A phenylalanine stood out among the many arginines and lysines at this mostly helical site on the bacterial small ribosomal subunit protein bS20.

Target sequence: MANHKSALKRNRQSIVRRDRNRINRSKVKTVIKKIEAAMEVEDSVEKAQEALVAAIPVIERASVKGAFHKKTASRKVSRLTKKVNNFARSKESAA

Starting minibinder, 86 residues: SEEEFLEHLMKNAKPAFDALKAGDYDLIYSILEEGLGIELTEEQKENLRAKMKAEGPKTEYQVEDVIEDHAYEVMEEAEEEAAAAQ

Structure prediction before any mutation:
Amino acid sequence: MANHKSALKRNRQSIVRRDRNRINRSKVKTVIKKIEAAMEVEDSVEKAQEALVAAIPVIERASVKGAFHKKTASRKVSRLTKKVNNFARSKESAA
Amino acid sequence: SEEEFLEHLMKNAKPAFDALKAGDYDLIYSILEEGLGIELTEEQKENLRAKMKAEGPKTEYQVEDVIEDHAYEVMEEAEEEAAAAQ
């Protein structure tokens, strides 16, 4: 009797947590898309670097909130940073 | 472990991207199932297909990100089922 009510409560909490995590992961996708647009559409090193700086705390907050593992956050930041740095180098050489 | 799963996705990002371009979702399911150590339900497979269509990923990183995101949802659904069974 009491175990059934506790199980229902845990199930509802899991569903709420999943929905929150989905929202937080969606925010991360949005900031990543902004970085990519700065490189591919705007073709601007300055805008790409600004977007990267803005994205890092969003990615890290999503991990702190449990949307993904801290190593996932570190990997996303590392790969995006390398991508922006490579982009900046390619524009430097072309200049 | 999560570390092994993440390494598995990184290693398979290119094969997954190539599979998506070819419309070979069975290979994509296999990559995810192998990484998680579980079999996907038909609903979970349908949800992944819907995500791929809606997101329209165009790079290896974007494909990997969609698969990773879906993997977290699959793991959370399994946690919900285990909690409900208690």
């Amino acid at each position: 009797m009491a175990n059934h009510k506790s199980a229902l409560k845990r199930n509802r909490q899991s569903i709420v947590r999943r929905d929150r995590n989905r929202i937080n992961r969606s925010k991360v996708k949005t900031v990543i898309k902004k970085i990519e647009a700065a490189m591919e559409v705007e073709d601007s090193v300055e805008k790409a670097q600004e977007a990267l700086v803005a994205a890092i705390p969003v990615i890290e907050r999503a991990s702190v909130k449990g949307a993904f593992h801290k190593k996932t956050a570190s990997r996303k930041v590392s790969r995006l940073t390398k991508k922006v740095n490579n982009f900046a180098r390619s524009k430097e050489s072309a200049a | 472990s999560e570390e092994e799963f993440l390494e598995h996705l990184m290693k398979n990002a290119k094969p997954a991207f190539d599979a998506l371009k070819a419309g070979d979702y069975d290979l994509i399911y296999s990559i995810l199932e192998e990484g998680l150590g579980i079999e996907l339900t038909e609903e979970q497979k349908e949800n992944l297909r819907a995500k791929m269509k809606a997101e329209g990923p165009k790079t290896e990183y974007q494909v990997e990100d969609v698969i990773e995101d879906h993997a977290y949802e699959v793991m959370e659904e399994a946690e919900e089922e285990a909690a409900a069974a208690q």

All structures and changes in binding described here were computed, not measured.

The starting binder laid its acidic fourth helix along the target's basic surface, with its Tyr72 against that phenylalanine, target Phe68. Its first helix met the target between His69 and Arg75. Each variant was built from, and compared with, the best design so far, called the baseline.

With E55N present, the binder's predicted hold on the target stayed about the same. Glu55, in the binder's third helix, had formed salt bridges with target Lys29 and Lys33. The neutral amide's small effect suggested that these were dispensable, although the variant could not be placed reliably. It was not kept.

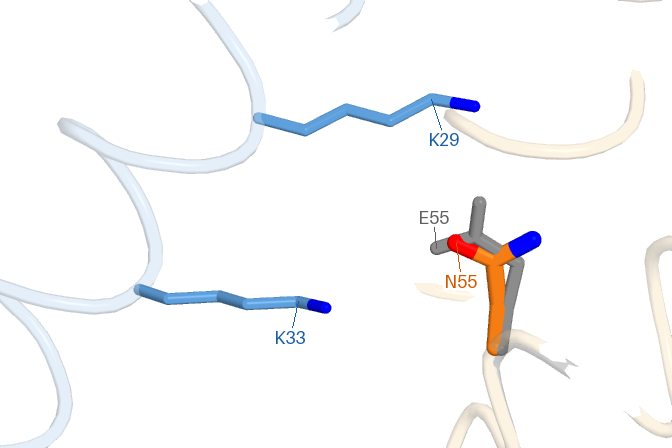
E55N overlaid on the baseline pose near target Lys29 and Lys33, with the old side chain gray, the new one orange and target residues blue. Here and below, any dashes link polar atoms that lie close in one sampled model; the text follows the consensus of the predictions, so the two can differ.

The binder was altered by E55K and Y72E, and its modelled grip loosened. Binder Tyr72 had rested against target Phe68 and hydrogen-bonded to Thr72 and the His69 backbone. No dependable pose emerged. Losing the ring could have hurt, as could putting lysine near target Lys29 and Lys33, and both replacements were dropped.

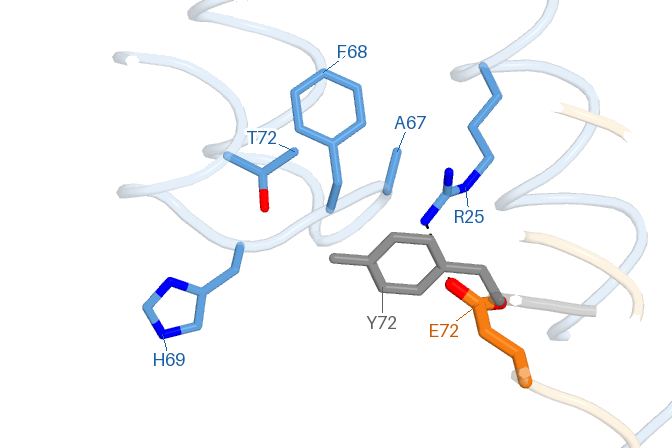
Y72E beside target Phe68, His69 and Thr72.

Judged against the baseline, the predicted hold of the Q62Y and E64Q variant was neither firmer nor looser. Binder Tyr62 gave up glutamine's hydrogen bond to target Glu36, while binder Gln64 traded salt bridges with target Arg75 and Arg79 for a hydrogen bond to Arg79. This patch seemed tolerant, but neither replacement was retained.

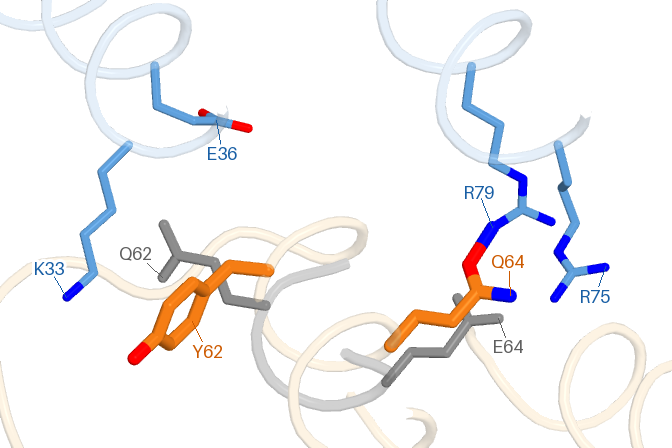
E64Q and Q62Y with target Lys33, Glu36, Arg75 and Arg79.

E80W likely made the binder neither tighter nor looser, according to the prediction. Glu80, late in the binder's fourth helix, had lain against target Ser14 and Ile15 and paired with Arg18. Whether the large indole made up for those contacts was unclear because its placement was uncertain. The baseline stood.

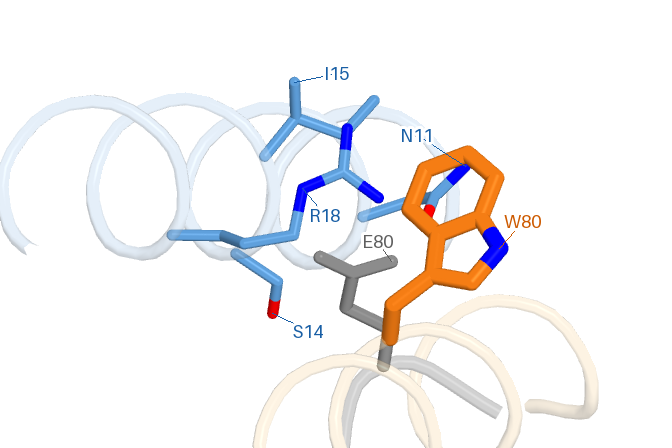
E80W near target Asn11, Ser14, Ile15 and Arg18.

The binder with M10K and D69E was computed to be comparable to the baseline. Its Met10 had leaned on target Arg75, whereas lysine found no lasting partner. At binder position 69, the longer glutamate kept the salt bridge to target Lys29 but lost the one to Arg25. Neither replacement went forward.

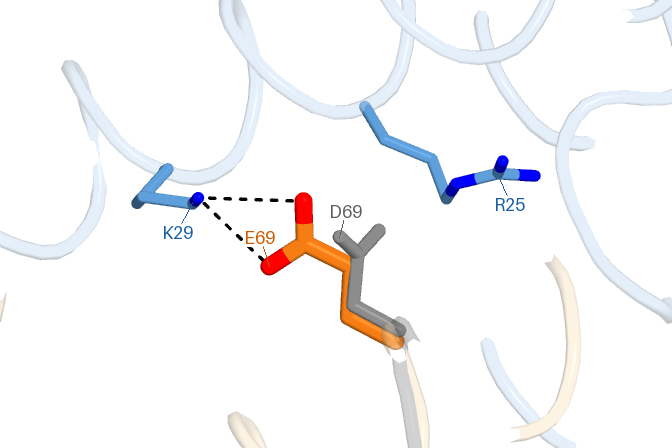
D69E with target Arg25 and Lys29.

Variant L6M was predicted to preserve affinity. Leu6, in the binder's first helix, had touched target Thr72. Methionine is similarly nonpolar and might have served the same purpose, but the pose was too doubtful to tell, and leucine stayed.

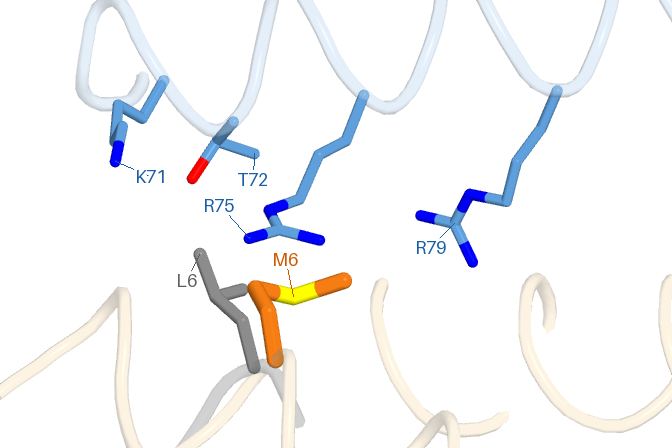
L6M near target Lys71, Thr72 and Arg75.

With Y61D, E68W, D69I and E80T in place, the predicted hold loosened. Binder Tyr61 had contacted target Ile32 and Arg79, and the replaced acids had paired with target Arg18, Arg25, Lys29, Arg75 and Lys76. Removing so much charge pairing at once was a plausible cause, but without a reliable pose no single replacement could be blamed. The set was discarded.

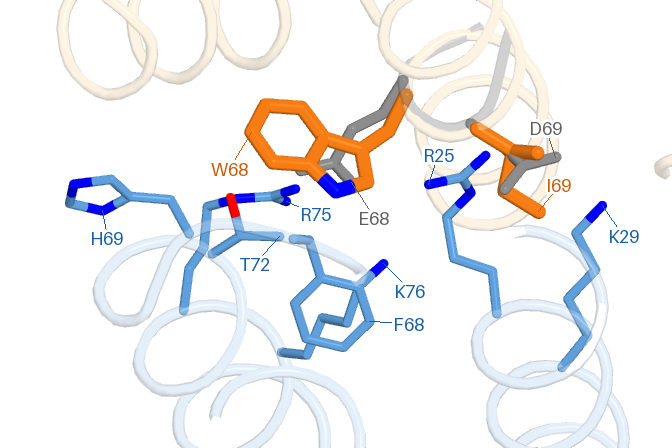
E68W and D69I overlaid on the baseline pose near target Arg25, Lys29, Arg75 and Lys76.

The binder was altered by A83Y, which tightened its modelled grip. Ala83, near the end of the fourth helix, had only grazed target Ala7 and Arg10. Tyrosine reached across target Arg10, Asn11 and Ser14, probably covering surface that a methyl group could not. Although binder Glu80 lost contact with Ser14, this variant became the baseline.

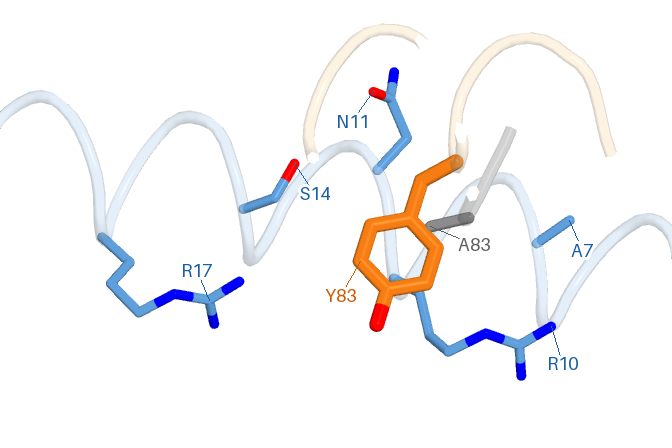
A83Y beside target Ala7, Arg10, Asn11 and Ser14.

Against that baseline, the predicted hold of the E68S and E80I variant was far firmer. Binder Ile80 gave up the salt bridge to target Arg18 but nestled against Ser14, Ile15 and Arg18, and its backbone hydrogen-bonded to target Asn11. Binder Ser68 lost glutamate's bridges to target Arg75 and Lys76 and only brushed Thr72. Elsewhere, binder Glu73 gained a bridge to target Arg25, while binder Asp69 lost those to Arg25 and Lys29. A branched nonpolar side chain suiting Ile15 and the arginine's hydrocarbon stem was an appealing explanation, though neither replacement was tested alone. Both were carried forward.

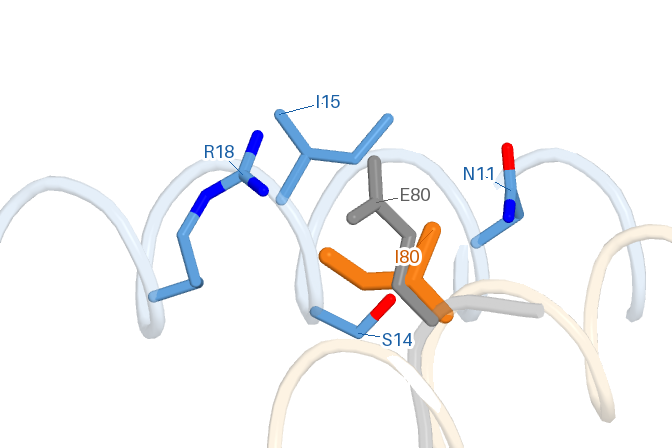
E80I with target Asn11, Ser14, Ile15 and Arg18.

Y61K, H70I, I80E and Y83E together were predicted to make a far looser binder. Glutamates replaced the side chains that had covered the target from Arg10 to Arg18, and lysine replaced a tyrosine next to target Arg79. Binder His70 had made no consistent contact. Lost packing and charge repulsion were both possible, but the pose was unresolved and the variant was rejected.

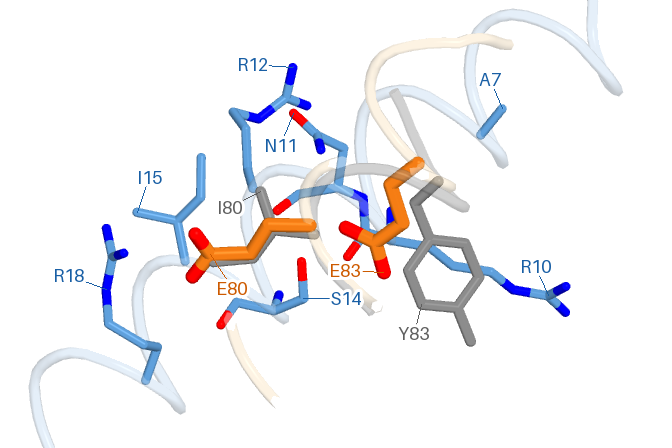
I80E and Y83E overlaid on the baseline pose near target Arg10, Asn11, Ser14, Ile15 and Arg18.

The binder with E73W and Y83T was a far weaker computed hit than the baseline. Its Glu73 had bridged to target Arg22 and Arg25. The variant docked differently, with Trp73 against target Phe68 and His69, while binder Thr83 kept none of tyrosine's steady contacts. The new aromatic contacts apparently could not repay these losses, and the baseline remained.

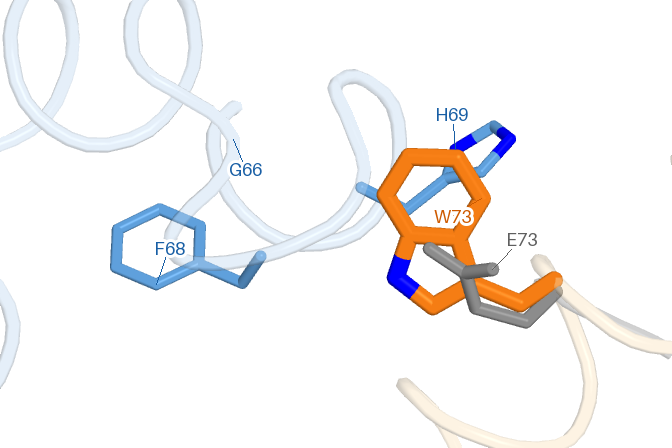
E73W near target Gly66, Phe68 and His69, with the earlier binder overlaid on the new pose.

The variant combining M10E, E73D, I80W and Y83L was predicted to lower affinity sharply and was set aside. It changed the binder's contact with target Arg75, shortened the acid serving Arg22 and Arg25, and reshaped both side chains beside Ser14. No trustworthy pose separated these effects, though the result hinted that hydrophobicity alone might not suffice at binder positions 80 and 83.

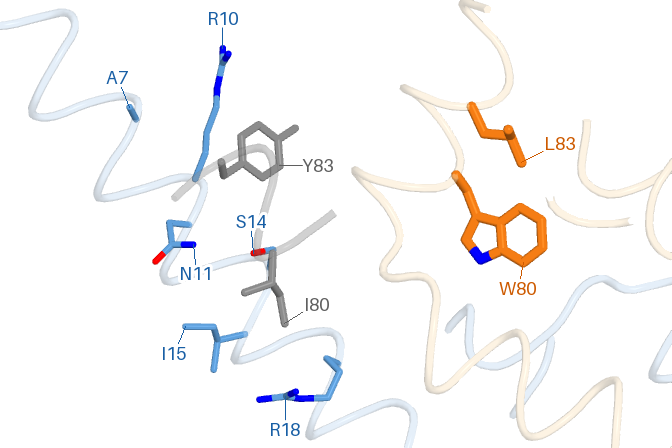
I80W and Y83L overlaid on the baseline pose near target Arg10, Asn11, Ser14 and Ile15.

With E73Y alone, the predicted hold became far looser. Binder Glu73 had lain along target Arg22 and paired with both Arg22 and Arg25, salt bridges that a neutral tyrosine cannot form. The new pose was uncertain, but this single replacement pointed to a need for the carboxylate, and glutamate was retained.

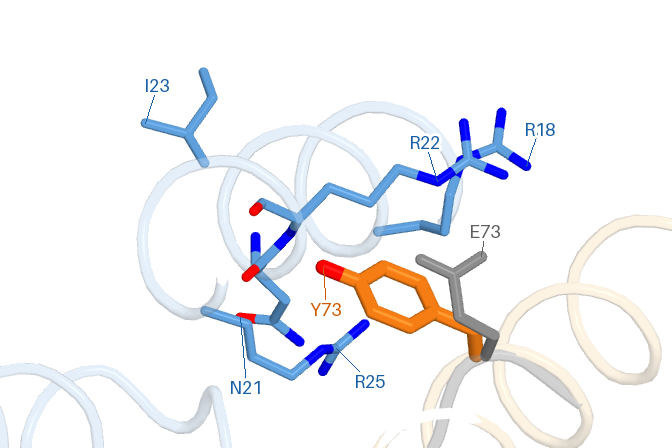
E73Y overlaid on the baseline pose near target Asn21, Arg22 and Arg25.

The binder was altered by E2I, D69N, Y72I and I80Y, and its computed grip slackened greatly. In the baseline, binder Glu2 had touched target His69, and binder Asp69 had paired with target Lys76. The variant also removed the ring against target Phe68 and enlarged the side chain beside Ile15. It gave no credible pose and was dropped. Replacing binder Tyr72 had again accompanied a loss, again without being isolated.

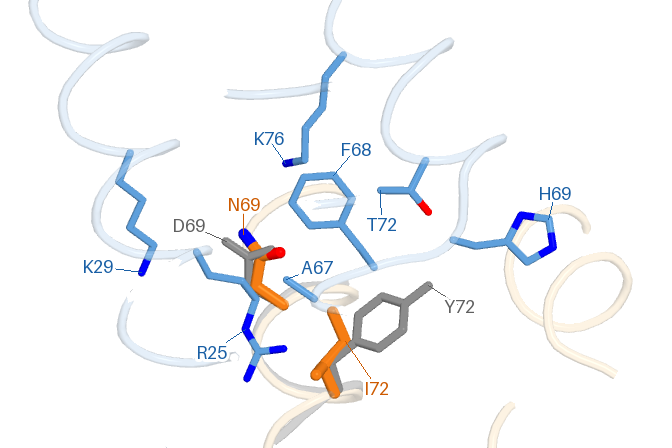
Y72I and D69N overlaid on the baseline pose near target Phe68, His69, Thr72 and Lys76.

Compared with the baseline, the E76R variant's predicted hold was far looser. Binder Glu76 had fitted against target Arg18 and Asn21, hydrogen-bonding to Asn21 and pairing with Arg25. Arginine would be expected to meet repulsion in this basic cluster, although its position could not be established. The replacement was not kept.

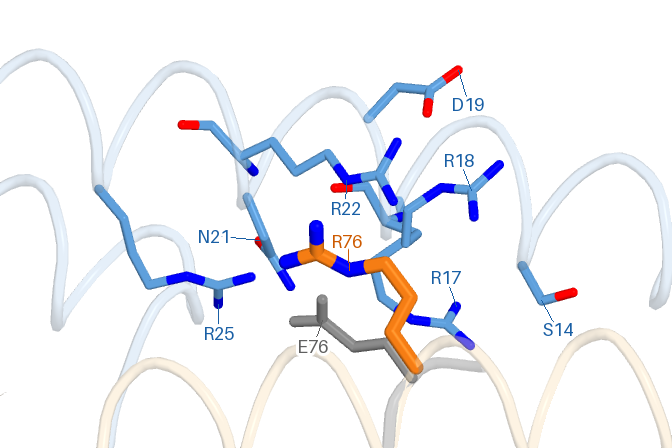
E76R overlaid on the baseline pose near target Arg18, Asn21, Arg22 and Arg25.

E3D, L6S, Y61D and Q62K together likely made a tighter binder, according to the prediction. Binder Asp3 preserved the salt bridge to target Lys71. Binder Ser6 exchanged leucine's contact with target His69 for one with Lys71 and a hydrogen bond to Thr72, while binder Phe5 now met His69. Where binder Tyr61 had simply rested on target Arg79, aspartate added a salt bridge and a backbone hydrogen bond. Binder Lys62 turned a hydrogen bond with target Glu36 into a salt bridge. Better charge matching plausibly helped, but the credit belonged to the set, especially as Y61D had also appeared in a weaker variant. All four were kept.

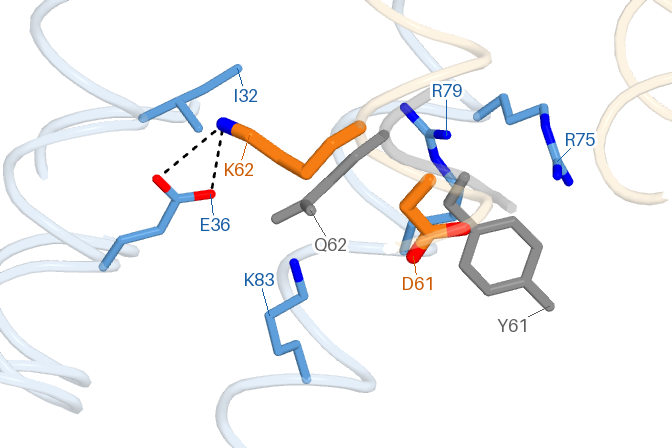
Y61D and Q62K with target Ile32, Glu36, Arg79 and Lys83.

That variant was the best overall, carrying E3D, L6S, Y61D, Q62K, E68S, E80I and A83Y. Its interface was modelled with confidence, and its predicted binding was far better than that of the start.

Final sequence: SEDEFSEHLMKNAKPAFDALKAGDYDLIYSILEEGLGIELTEEQKENLRAKMKAEGPKTEDKVEDVISDHAYEVMEEAEIEAYAAQ

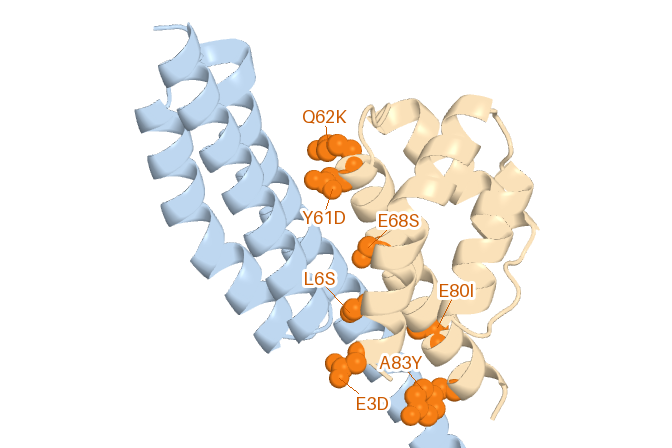
The final complex, with the target pale blue, the binder pale orange and side chains that differ from the start as orange spheres.

Overall, the predictions favored an acidic helix with uncharged packing residues near its end. At binder position 83, tyrosine against target Arg10, Asn11 and Ser14 was the only gain traced to a single replacement. At position 80, isoleucine against target Ile15 was favored in company with a small serine at binder position 68. Mid-helix, the binder's Glu73 and Glu76 suited the arginine cluster around target Arg25, and its Tyr72 appeared worth keeping against target Phe68 and His69, on less direct evidence.

As a group, a short acid at binder position 3, a small hydrogen-bonding residue at 6, an acid at 61 and a base at 62 were also favored, facing target Lys71, Thr72, Arg79 and Glu36 respectively. Not every salt bridge seemed necessary, since the binder tolerated neutral residues at 55, 64, 68 and 80. The predictions argued most clearly against an aromatic residue at binder position 73 or a positive charge at 76, and also disfavored every combination that gave up Tyr72, Ile80 or Tyr83.